The starting design is an antibody Fv that sits against the helices of an alpha/beta hydrolase from Bradyrhizobium, or possibly one domain of it.

Target sequence: MPDCVIVRAHGTQLDLLREEASRIARAAKIDWSIERADEGAHFCFENAEAKKAFVTICKHFDMPHRDA

Starting design: VH: EVQLVQSGAEVKKPGASVKVSCKASGYTLTDYVMHWVRQAPGQGLEWIGGIFLKADIIKYRQKFQGRVTMTADTSTSTVYMELSSLRSEDTAVYYCARGNSSYSSIPFLGGFGVWGQGTLVTVSS VL: DVQVTQSPSSLSASVGDRVTITCRSSQSLGIPVFKEALSWYLHKPGKAPQLLIYEASKRASGVPDRFSGSGSGTDFTLTISSLQPEDFATYYCMQNFALPYTFGQGTKVEIK

The predicted pose of the binder on its target:
């Protein structure tokens, strides 16, 4: 999946972001995935609109993130 | 029935602290963000901050950073807001308010659907 | 910070009138995939604020059909289709797109 965001989140904050990614993907009717790596969790989406929605949530919660 | 019941009115001197309680019933406290909003006499509504226990997220409006502390006791379903170093301009009615949607997306979509009755805090010499 | 500005600051109207209040944001409140992060509240002296509209256009539970919200991006409108005696109050918009959340300065609706 080409549209990815790297987030440094753990525990309950990572759980929140997983729930939000699932909610976004369900609303947009697309797939998503998560993979952990050394630099953080990679949240990947089938399209750019879903990725933008996820980035908006990261900004809202003031969570460090960057494009992968 | 969802309810938010706040502690009673307070009269304080400048430099003191106040701790306002907000007891929640009819829902699981950790599933929603609890917000605090105030209204000073003759003024509009001002967001102070919010606490989202499920995600360990607490956020304050910058002007209150360093003077406000939000805490919770899940065993009593109660959220607290403590404001220190009180000034006369902190005289206001303080409200707790719950997000309208359950956790995760609450701040973006639902607005504040349930409000406490308000607590008047008066700061005077 | 995102700012929201209401217009008018006050108005006088008669029972049965159509009332329109606008709210303009300093930046777009649209969330991709979802809706606009804007809500409207009614506030009477001595009472807690009451949610009327959320997501720019969704009516909160128990709110009469005469209240409606519209708009997108930066421009939003609250409409009361036929003003009732109980609708004399101050109305606030609030953006919940970004922290800190901010309210408009309020619109006081008075009986003519």
């Amino acid at each position: 999946m080409p549209d990815c965001v790297i987030v440094r989140a753990h525990g309950t904050q990572l759980d929140l972001l997983r729930e939000e990614a699932s909610r976004i993907a369900r609303a947009a009717k697309i797939d998503w995935s998560i993979e952990r790596a050394d630099e953080g969790a990679h949240f990947c989406f089938e399209n750019a609109e879903a990725k933008k929605a996820f980035v908006t949530i990261c900004k809202h919660f003031d969570m460090p993130h960057r494009d992968a | 029935e969802v309810q938010l019941v706040q502690s009673g009115a307070e009269v304080k001197k400048p430099g003191a602290s106040v701790k306002v309680s907000c007891k929640a019933s009819g829902y699981t406290l950790t599933d929603y963000v609890m917000h605090w909003v105030r209204q000073a006499p003759g003024q509009g509504l001002e967001w102070i901050g919010g606490i989202f226990l499920k995600a360990d997220i607490i956020k304050y409006r910058q002007k209150f950073q360093g003077r406000v502390t939000m805490t919770a006791d899940t065993s009593t379903s109660t959220v607290y807001m403590e404001l220190s170093s009180l000034r006369s301009e902190d005289t206001a009615v303080y409200y707790c308010a719950r997000g309208n949607s359950s956790y995760s997306s609450i701040p973006f979509l639902g607005g504040f659907g349930v409000w406490g009755q308000g607590t008047l805090v008066t700061v005077s010499s | 910070d995102v700012q929201v500005t209401q217009s008018p600051s006050s108005l006088s109207a008669s029972v049965g009138d159509r009332v329109t209040i606008t709210c303009r944001s300093s930046q777009s409140l649209g969330i991709p995939v979802f809706k606009e992060a804007l809500s409207w509240y009614l506030h009477k002296p001595g009472k807690a604020p009451q949610l009327l509209i959320y997501e720019a256009s969704k009516r909160a539970s128990g709110v009469p059909d005469r209240f409606s919200g519209s708009g997108s991006g930066t421009d939003f409108t609250l409409t009361i289709s036929s003003l009732q005696p109980e609708d004399f109050a101050t109305y606030y918009c609030m953006q919940n797109f970004a922290l800190p959340y901010t309210f408009g300065q309020g619109t006081k609706v008075e009986i003519k």

All structures and outcomes here are computed, not measured. Residues are numbered sequentially along each chain, without an antibody numbering scheme.

Heavy-chain CDR-H2 meets target Thr12, Leu16, Phe61 and Asp62, while CDR-H3 reaches target Glu19, Ile57 and His60. Light-chain CDR-L1 covers a largely nonpolar patch around target Ile24, Ala27 and Ala53, and CDR-L3 rests on target Thr56 and His60. Each mutant is compared with its parent, the best design so far.

## Mutant 1

Light-chain Val33Asp and Phe34Leu replace a valine touching target Ala27, Ala28, Glu49 and Ala53, and a ring against target Ile24 and Ala27. The pair is a large predicted loss for binding and is dropped. No reliable pose emerges. A carboxylate among alanines and beside a glutamate is probably costly, though losing the ring may also matter.

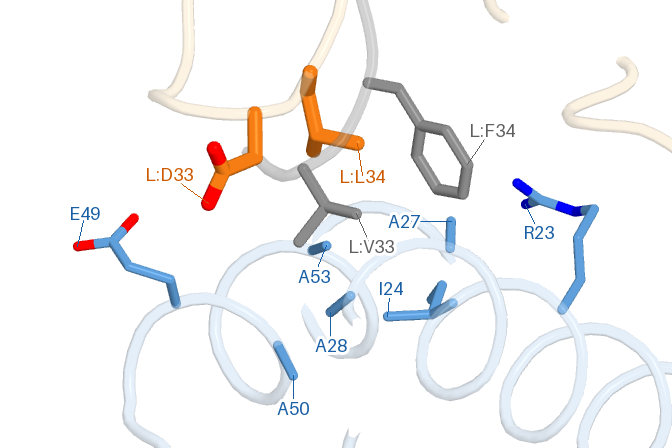
Light-chain Val33Asp and Phe34Leu with target Ile24, Ala27, Glu49 and Ala53, showing old side chains in gray, new ones in orange and target residues in blue. Throughout, dashed lines are the polar contacts of just the one model drawn; only those that persist from model to model count as bonds in the text.

## Mutant 2

Heavy-chain Tyr103Asp removes a ring lying against target Glu19. Predicted binding is roughly equivalent to that of the parent, which stays. The aspartate finds no lasting partner, suggesting that the ring's contact contributes little.

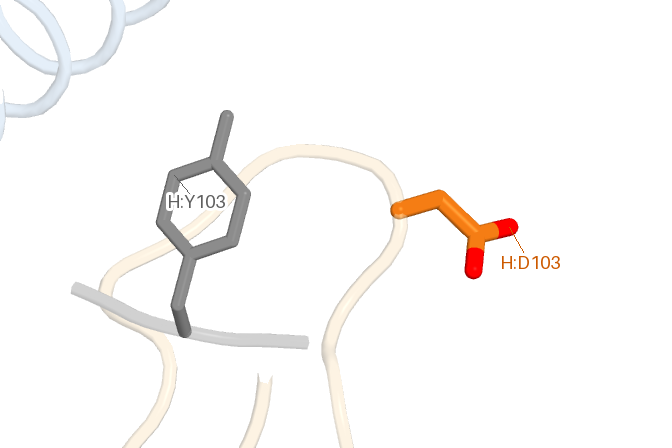
Heavy-chain Tyr103Asp, with the parent overlaid on the mutant's pose.

## Mutant 3

Heavy-chain Ile57Val shortens a side chain on target Phe61. Light-chain Phe97Thr changes a residue that leans on target Thr56 and hydrogen-bonds through its backbone to target His60. This mutant is predicted to bind worse and is set aside. The valine still reaches Phe61, but the threonine only grazes its partners. Reduced nonpolar surface at either site could be responsible.

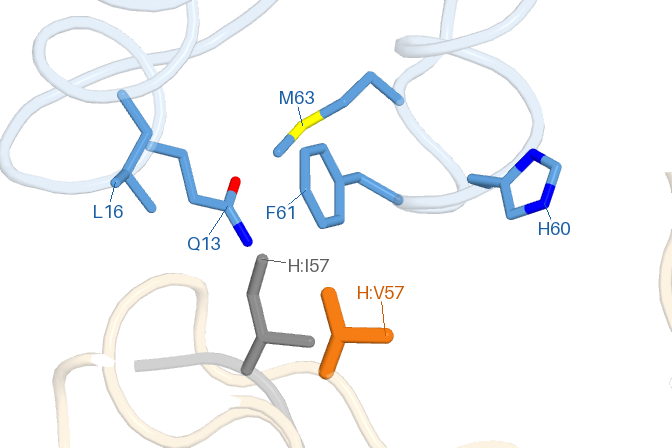
Heavy-chain Ile57Val near target Gln13, Leu16 and Phe61.

## Mutant 4

Heavy-chain Lys54Tyr and Tyr103Arg accompany light-chain Tyr101Gln. In the parent, the lysine skims target Thr12 and Glu19, Tyr103 rests on that glutamate, and Tyr101 packs against and hydrogen-bonds to target His60. Following these substitutions, the complex shows essentially unchanged predicted binding, and the parent is kept. Heavy-chain Tyr54 engages target Thr12 and Leu16, the arginine forms a salt bridge with Glu19, and the glutamine hardly reaches His60. Gains and losses may cancel.

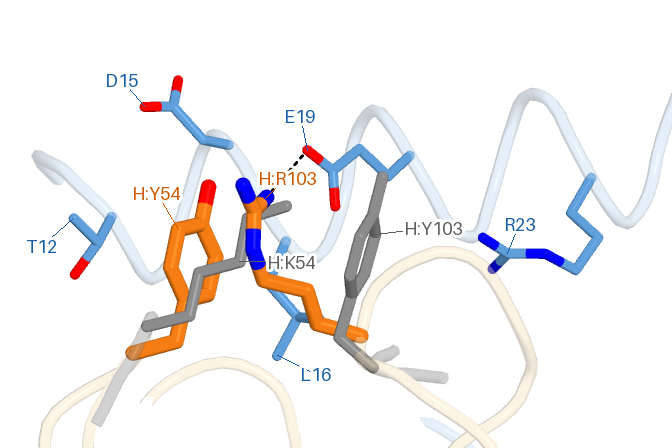
Heavy-chain Tyr103Arg and Lys54Tyr near target Thr12, Leu16 and Glu19.

## Mutant 5

Light-chain Phe34Glu puts an acid in place of the ring on target Ile24 and Ala27. When it is introduced, modelled binding is greatly weakened, so the parent stands. The antibody cannot be placed with confidence. This lone substitution suggests that the patch needs hydrophobic cover and cannot repay the cost of stripping water from a charge.

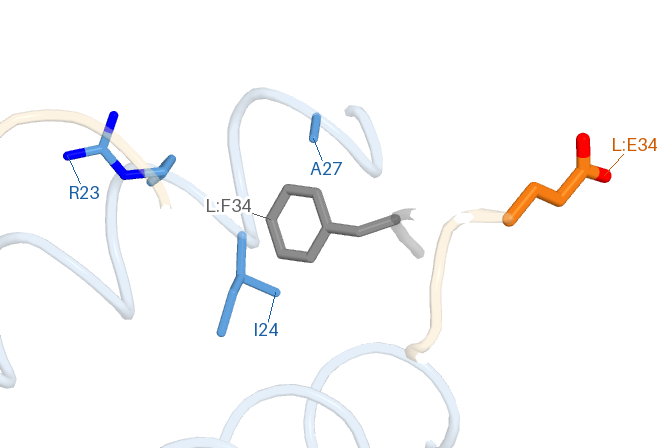
Light-chain Phe34Glu, overlaid on the parent's pose, with target Arg23, Ile24 and Ala27.

## Mutant 6

Heavy-chain Phe108Met comes with light-chain Pro32Trp and Asn96Ile. The phenylalanine lies on target Ile57 and His60, the proline meets target Lys52 and Ala53, and the asparagine brushes His60. Here predicted binding gets much worse, and none is kept. With no dependable pose, the cause is uncertain, but both the lost phenyl ring and the bulky tryptophan could spoil the fit.

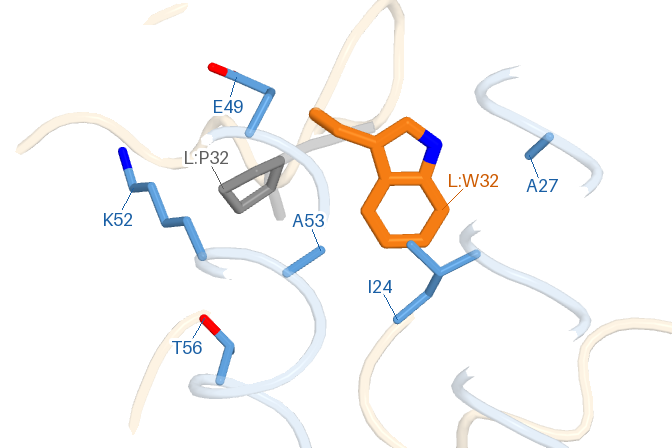
Light-chain Pro32Trp with target Lys52, Ala53 and Thr56.

## Mutant 7

Heavy-chain Phe108Ser and light-chain Pro32Asn put polar residues where the parent touches target Ile57 and His60, and target Lys52 and Ala53, respectively. Together they are a severe loss for computed binding and are discarded. The pose is again unresolved. The ring's packing or the proline's rigidity may be important, but neither is tested alone.

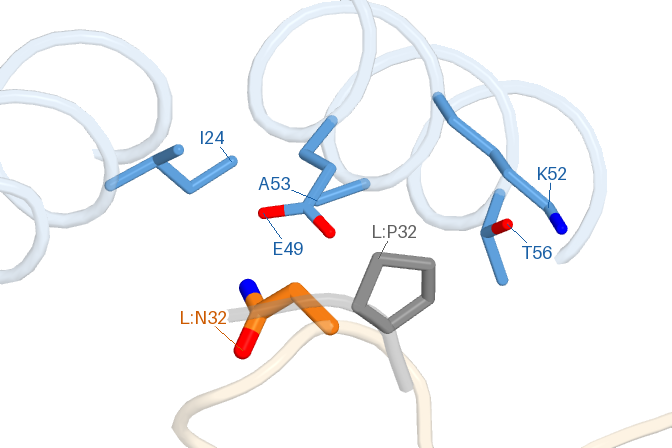
Light-chain Pro32Asn with target Lys52, Ala53 and Thr56.

## Mutant 8

Light-chain Val33Ile enlarges the residue on target Ala27, Ala28, Glu49 and Ala53, while light-chain Leu99Met alters a glancing contact with target His60. Against the parent, predicted binding is better, and this mutant becomes the new parent. The isoleucine trades Ala53 for target Ala50, the methionine remains peripheral, and heavy-chain Phe108 gains target Phe61. Fuller packing of the alanine patch is a plausible reason, although the methionine may contribute.

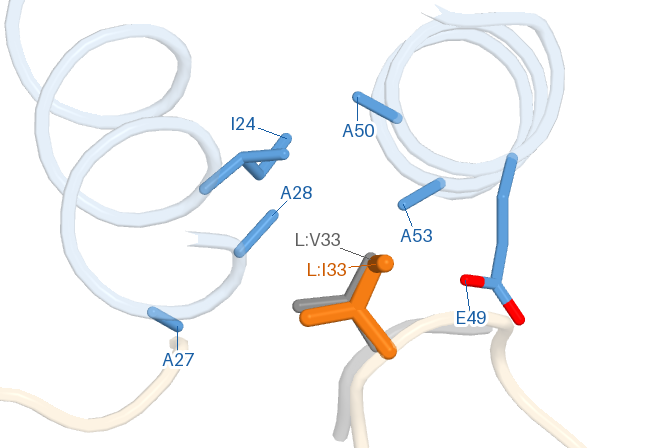
Light-chain Val33Ile among target Ala27, Ala28, Glu49 and Ala50.

## Mutant 9

Light-chain Gly30Leu adds a side chain at a position without consistent target contact. The mutant is expected to bind about as well as the parent and is not adopted. The leucine also finds nothing to hold, which may explain the lack of effect.

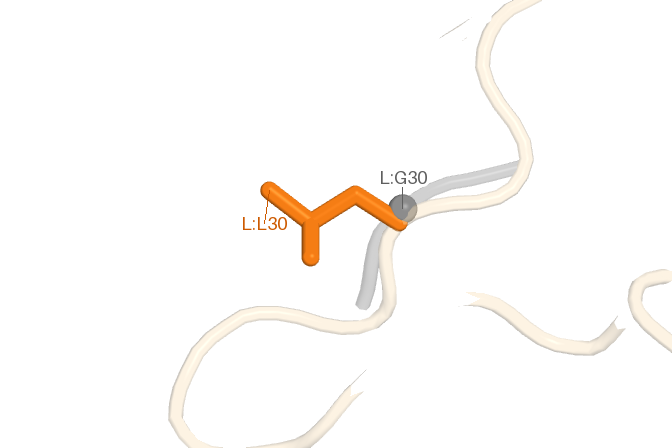
Light-chain Gly30Leu, with no target residue near enough to draw.

## Mutant 10

Heavy-chain Ile57Met, Ser104Asn and Ile106Glu change residues that respectively rest on target Phe61, graze target Arg23 and press against target Ile57. The resulting complex shows impaired predicted binding, so the parent remains. The methionine keeps Phe61 and the asparagine has no stable partner. The glutamate pairs with Arg23 but lies close to target Glu20, so repulsion and lost hydrophobic packing may outweigh the salt bridge.

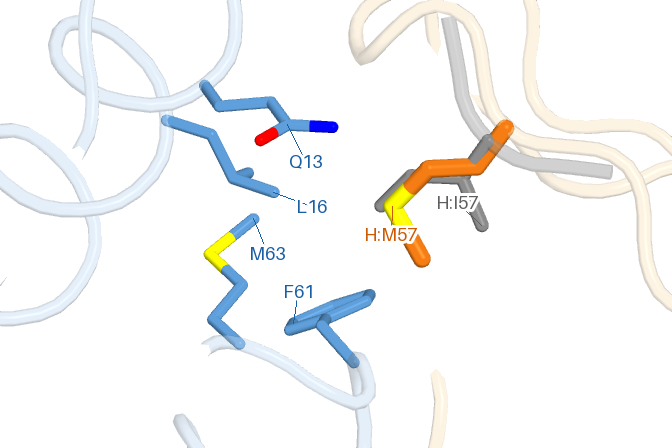
Heavy-chain Ile57Met near target Gln13, Leu16 and Phe61.

## Mutant 11

Heavy-chain Ser104Thr modifies a faint contact with target Arg23, and light-chain Phe34Ser removes the ring from target Ile24 and Ala27. With both introduced, computed binding is sharply weakened, and neither is retained. No trustworthy pose results. The serine is the likelier cause, since every mutant lacking this ring fares badly.

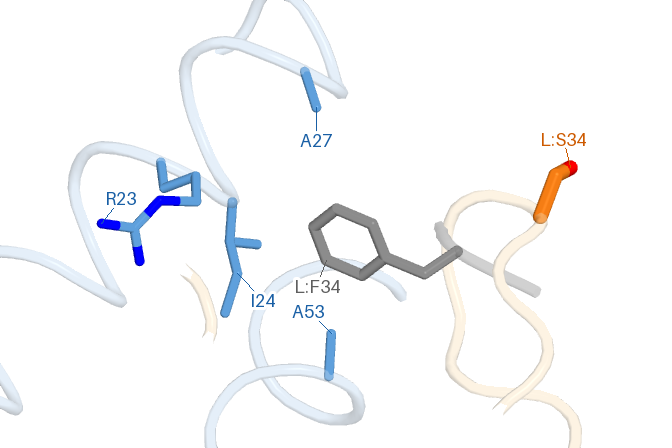
Light-chain Phe34Ser with target Arg23, Ile24 and Ala27.

## Mutant 12

Heavy-chain Ser104Tyr joins light-chain Ile31Val and Ala98Lys. The serine skims target Arg23, the isoleucine sits on target Thr56, and the alanine just reaches target His60. With this combination, predicted binding gets better, and all three carry forward. The tyrosine makes a backbone hydrogen bond with Arg23, the valine keeps Thr56, and the lysine brushes target Lys59 and His60. Several other heavy-chain contacts rearrange. The new hydrogen bond may help, but no substitution can be credited alone.

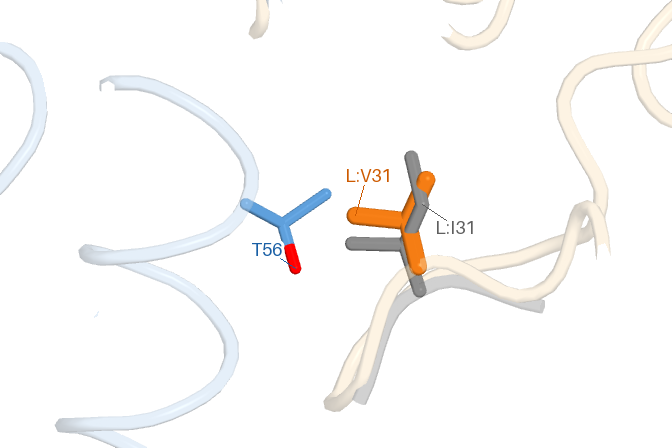
Light-chain Ile31Val beside target Thr56.

## Mutant 13

Light-chain Gly30Leu is tried on the updated parent, where the glycine still lacks a regular target partner. The comparison predicts better binding, and the leucine is kept. It makes no lasting contact itself, so direct contacts do not explain the result. Light-chain Pro32 picks up target Thr56 and heavy-chain Phe108 picks up target Phe61, perhaps through a shift in loop shape. A substitution's effect can depend on its background.

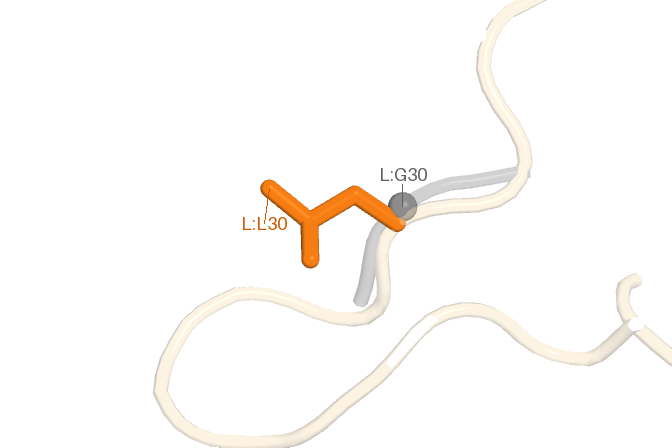
Light-chain Gly30Leu, with no target residue within drawing distance.

## Mutant 14

Heavy-chain Ser105Arg replaces a residue grazing target Glu20 and Arg23, and heavy-chain Phe108Tyr adds a hydroxyl to the ring on target Ile57, His60 and Phe61. This mutant is predicted to bind far worse and is dropped. The tyrosine keeps those contacts and hydrogen-bonds to Glu20. The arginine makes a backbone hydrogen bond with Arg23 but approaches target Arg26, while heavy-chain Tyr104 loses its own bond to Arg23. Charge repulsion or the cost of burying the hydroxyl could outweigh the added contacts.

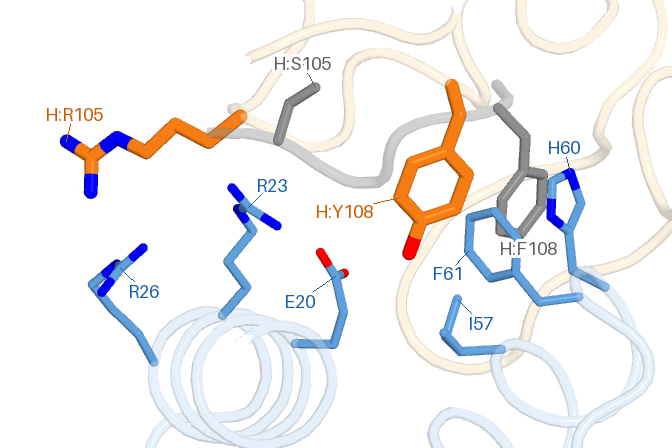
Heavy-chain Phe108Tyr and Ser105Arg with target Glu20, Arg23, Arg26, Ile57, His60 and Phe61.

## Mutant 15

Heavy-chain Val33Ile extends a CDR-H1 residue with no persistent target contact, and light-chain Phe97Ile replaces the ring on target Thr56. The pair is a predicted gain for binding and is adopted. Heavy-chain Ile33 now reaches target Phe61, and light-chain Ile97 holds Thr56. Added nonpolar packing around Phe61 is a reasonable explanation, though the two effects are not separated.

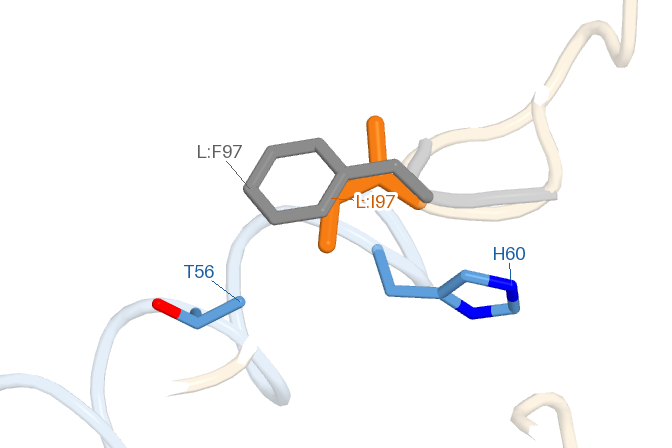
Light-chain Phe97Ile beside target Thr56 and His60.

## What the predictions favor

Mutant 15 is the best design overall, with far better predicted binding than the start and a confidently modelled interface. It carries heavy-chain Val33Ile and Ser104Tyr, and light-chain Gly30Leu, Ile31Val, Val33Ile, Phe97Ile, Ala98Lys and Leu99Met.

Final design: VH: EVQLVQSGAEVKKPGASVKVSCKASGYTLTDYIMHWVRQAPGQGLEWIGGIFLKADIIKYRQKFQGRVTMTADTSTSTVYMELSSLRSEDTAVYYCARGNSSYYSIPFLGGFGVWGQGTLVTVSS VL: DVQVTQSPSSLSASVGDRVTITCRSSQSLLVPIFKEALSWYLHKPGKAPQLLIYEASKRASGVPDRFSGSGSGTDFTLTISSLQPEDFATYYCMQNIKMPYTFGQGTKVEIK

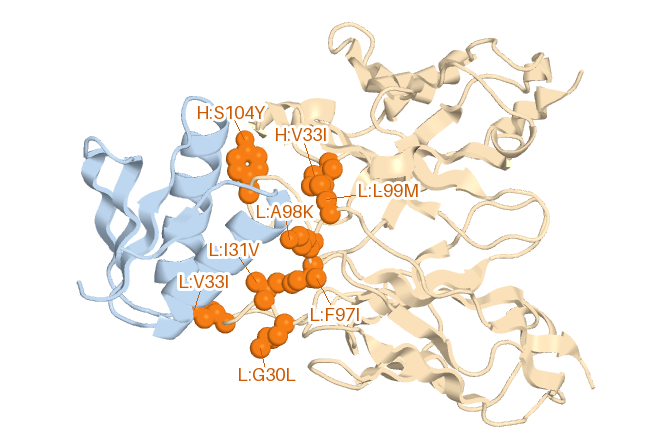
The final complex, with the target in pale blue, the antibody in pale orange and side chains that differ from the start as orange spheres.

The predictions favor hydrophobic cover on two target regions. Around target Ile24, Ala27 and Ala53, the clearest requirement is the ring of light-chain Phe34, accompanied by aliphatic Ile33 and, less certainly, Pro32 in the same loop. Around target Ile57, His60 and Phe61, they favor aromatic heavy-chain Phe108 and branched heavy-chain Ile33 and Ile57, although these positions change only in combinations.

Target Thr56 suits nonpolar side chains at light-chain positions 31 and 97. Light-chain Tyr101 supplies a hydrogen bond to target His60, and backbone hydrogen bonds tie the heavy-chain loops to target Thr12, Gln13 and Arg23. Heavy-chain position 103 appears to tolerate either charge.

The predictions disfavor charged or small polar residues on the hydrophobic patches, and mutants that put an acid beside target Glu20 or a base beside target Arg26. For this target, they favor well-fitted nonpolar packing over additional salt bridges.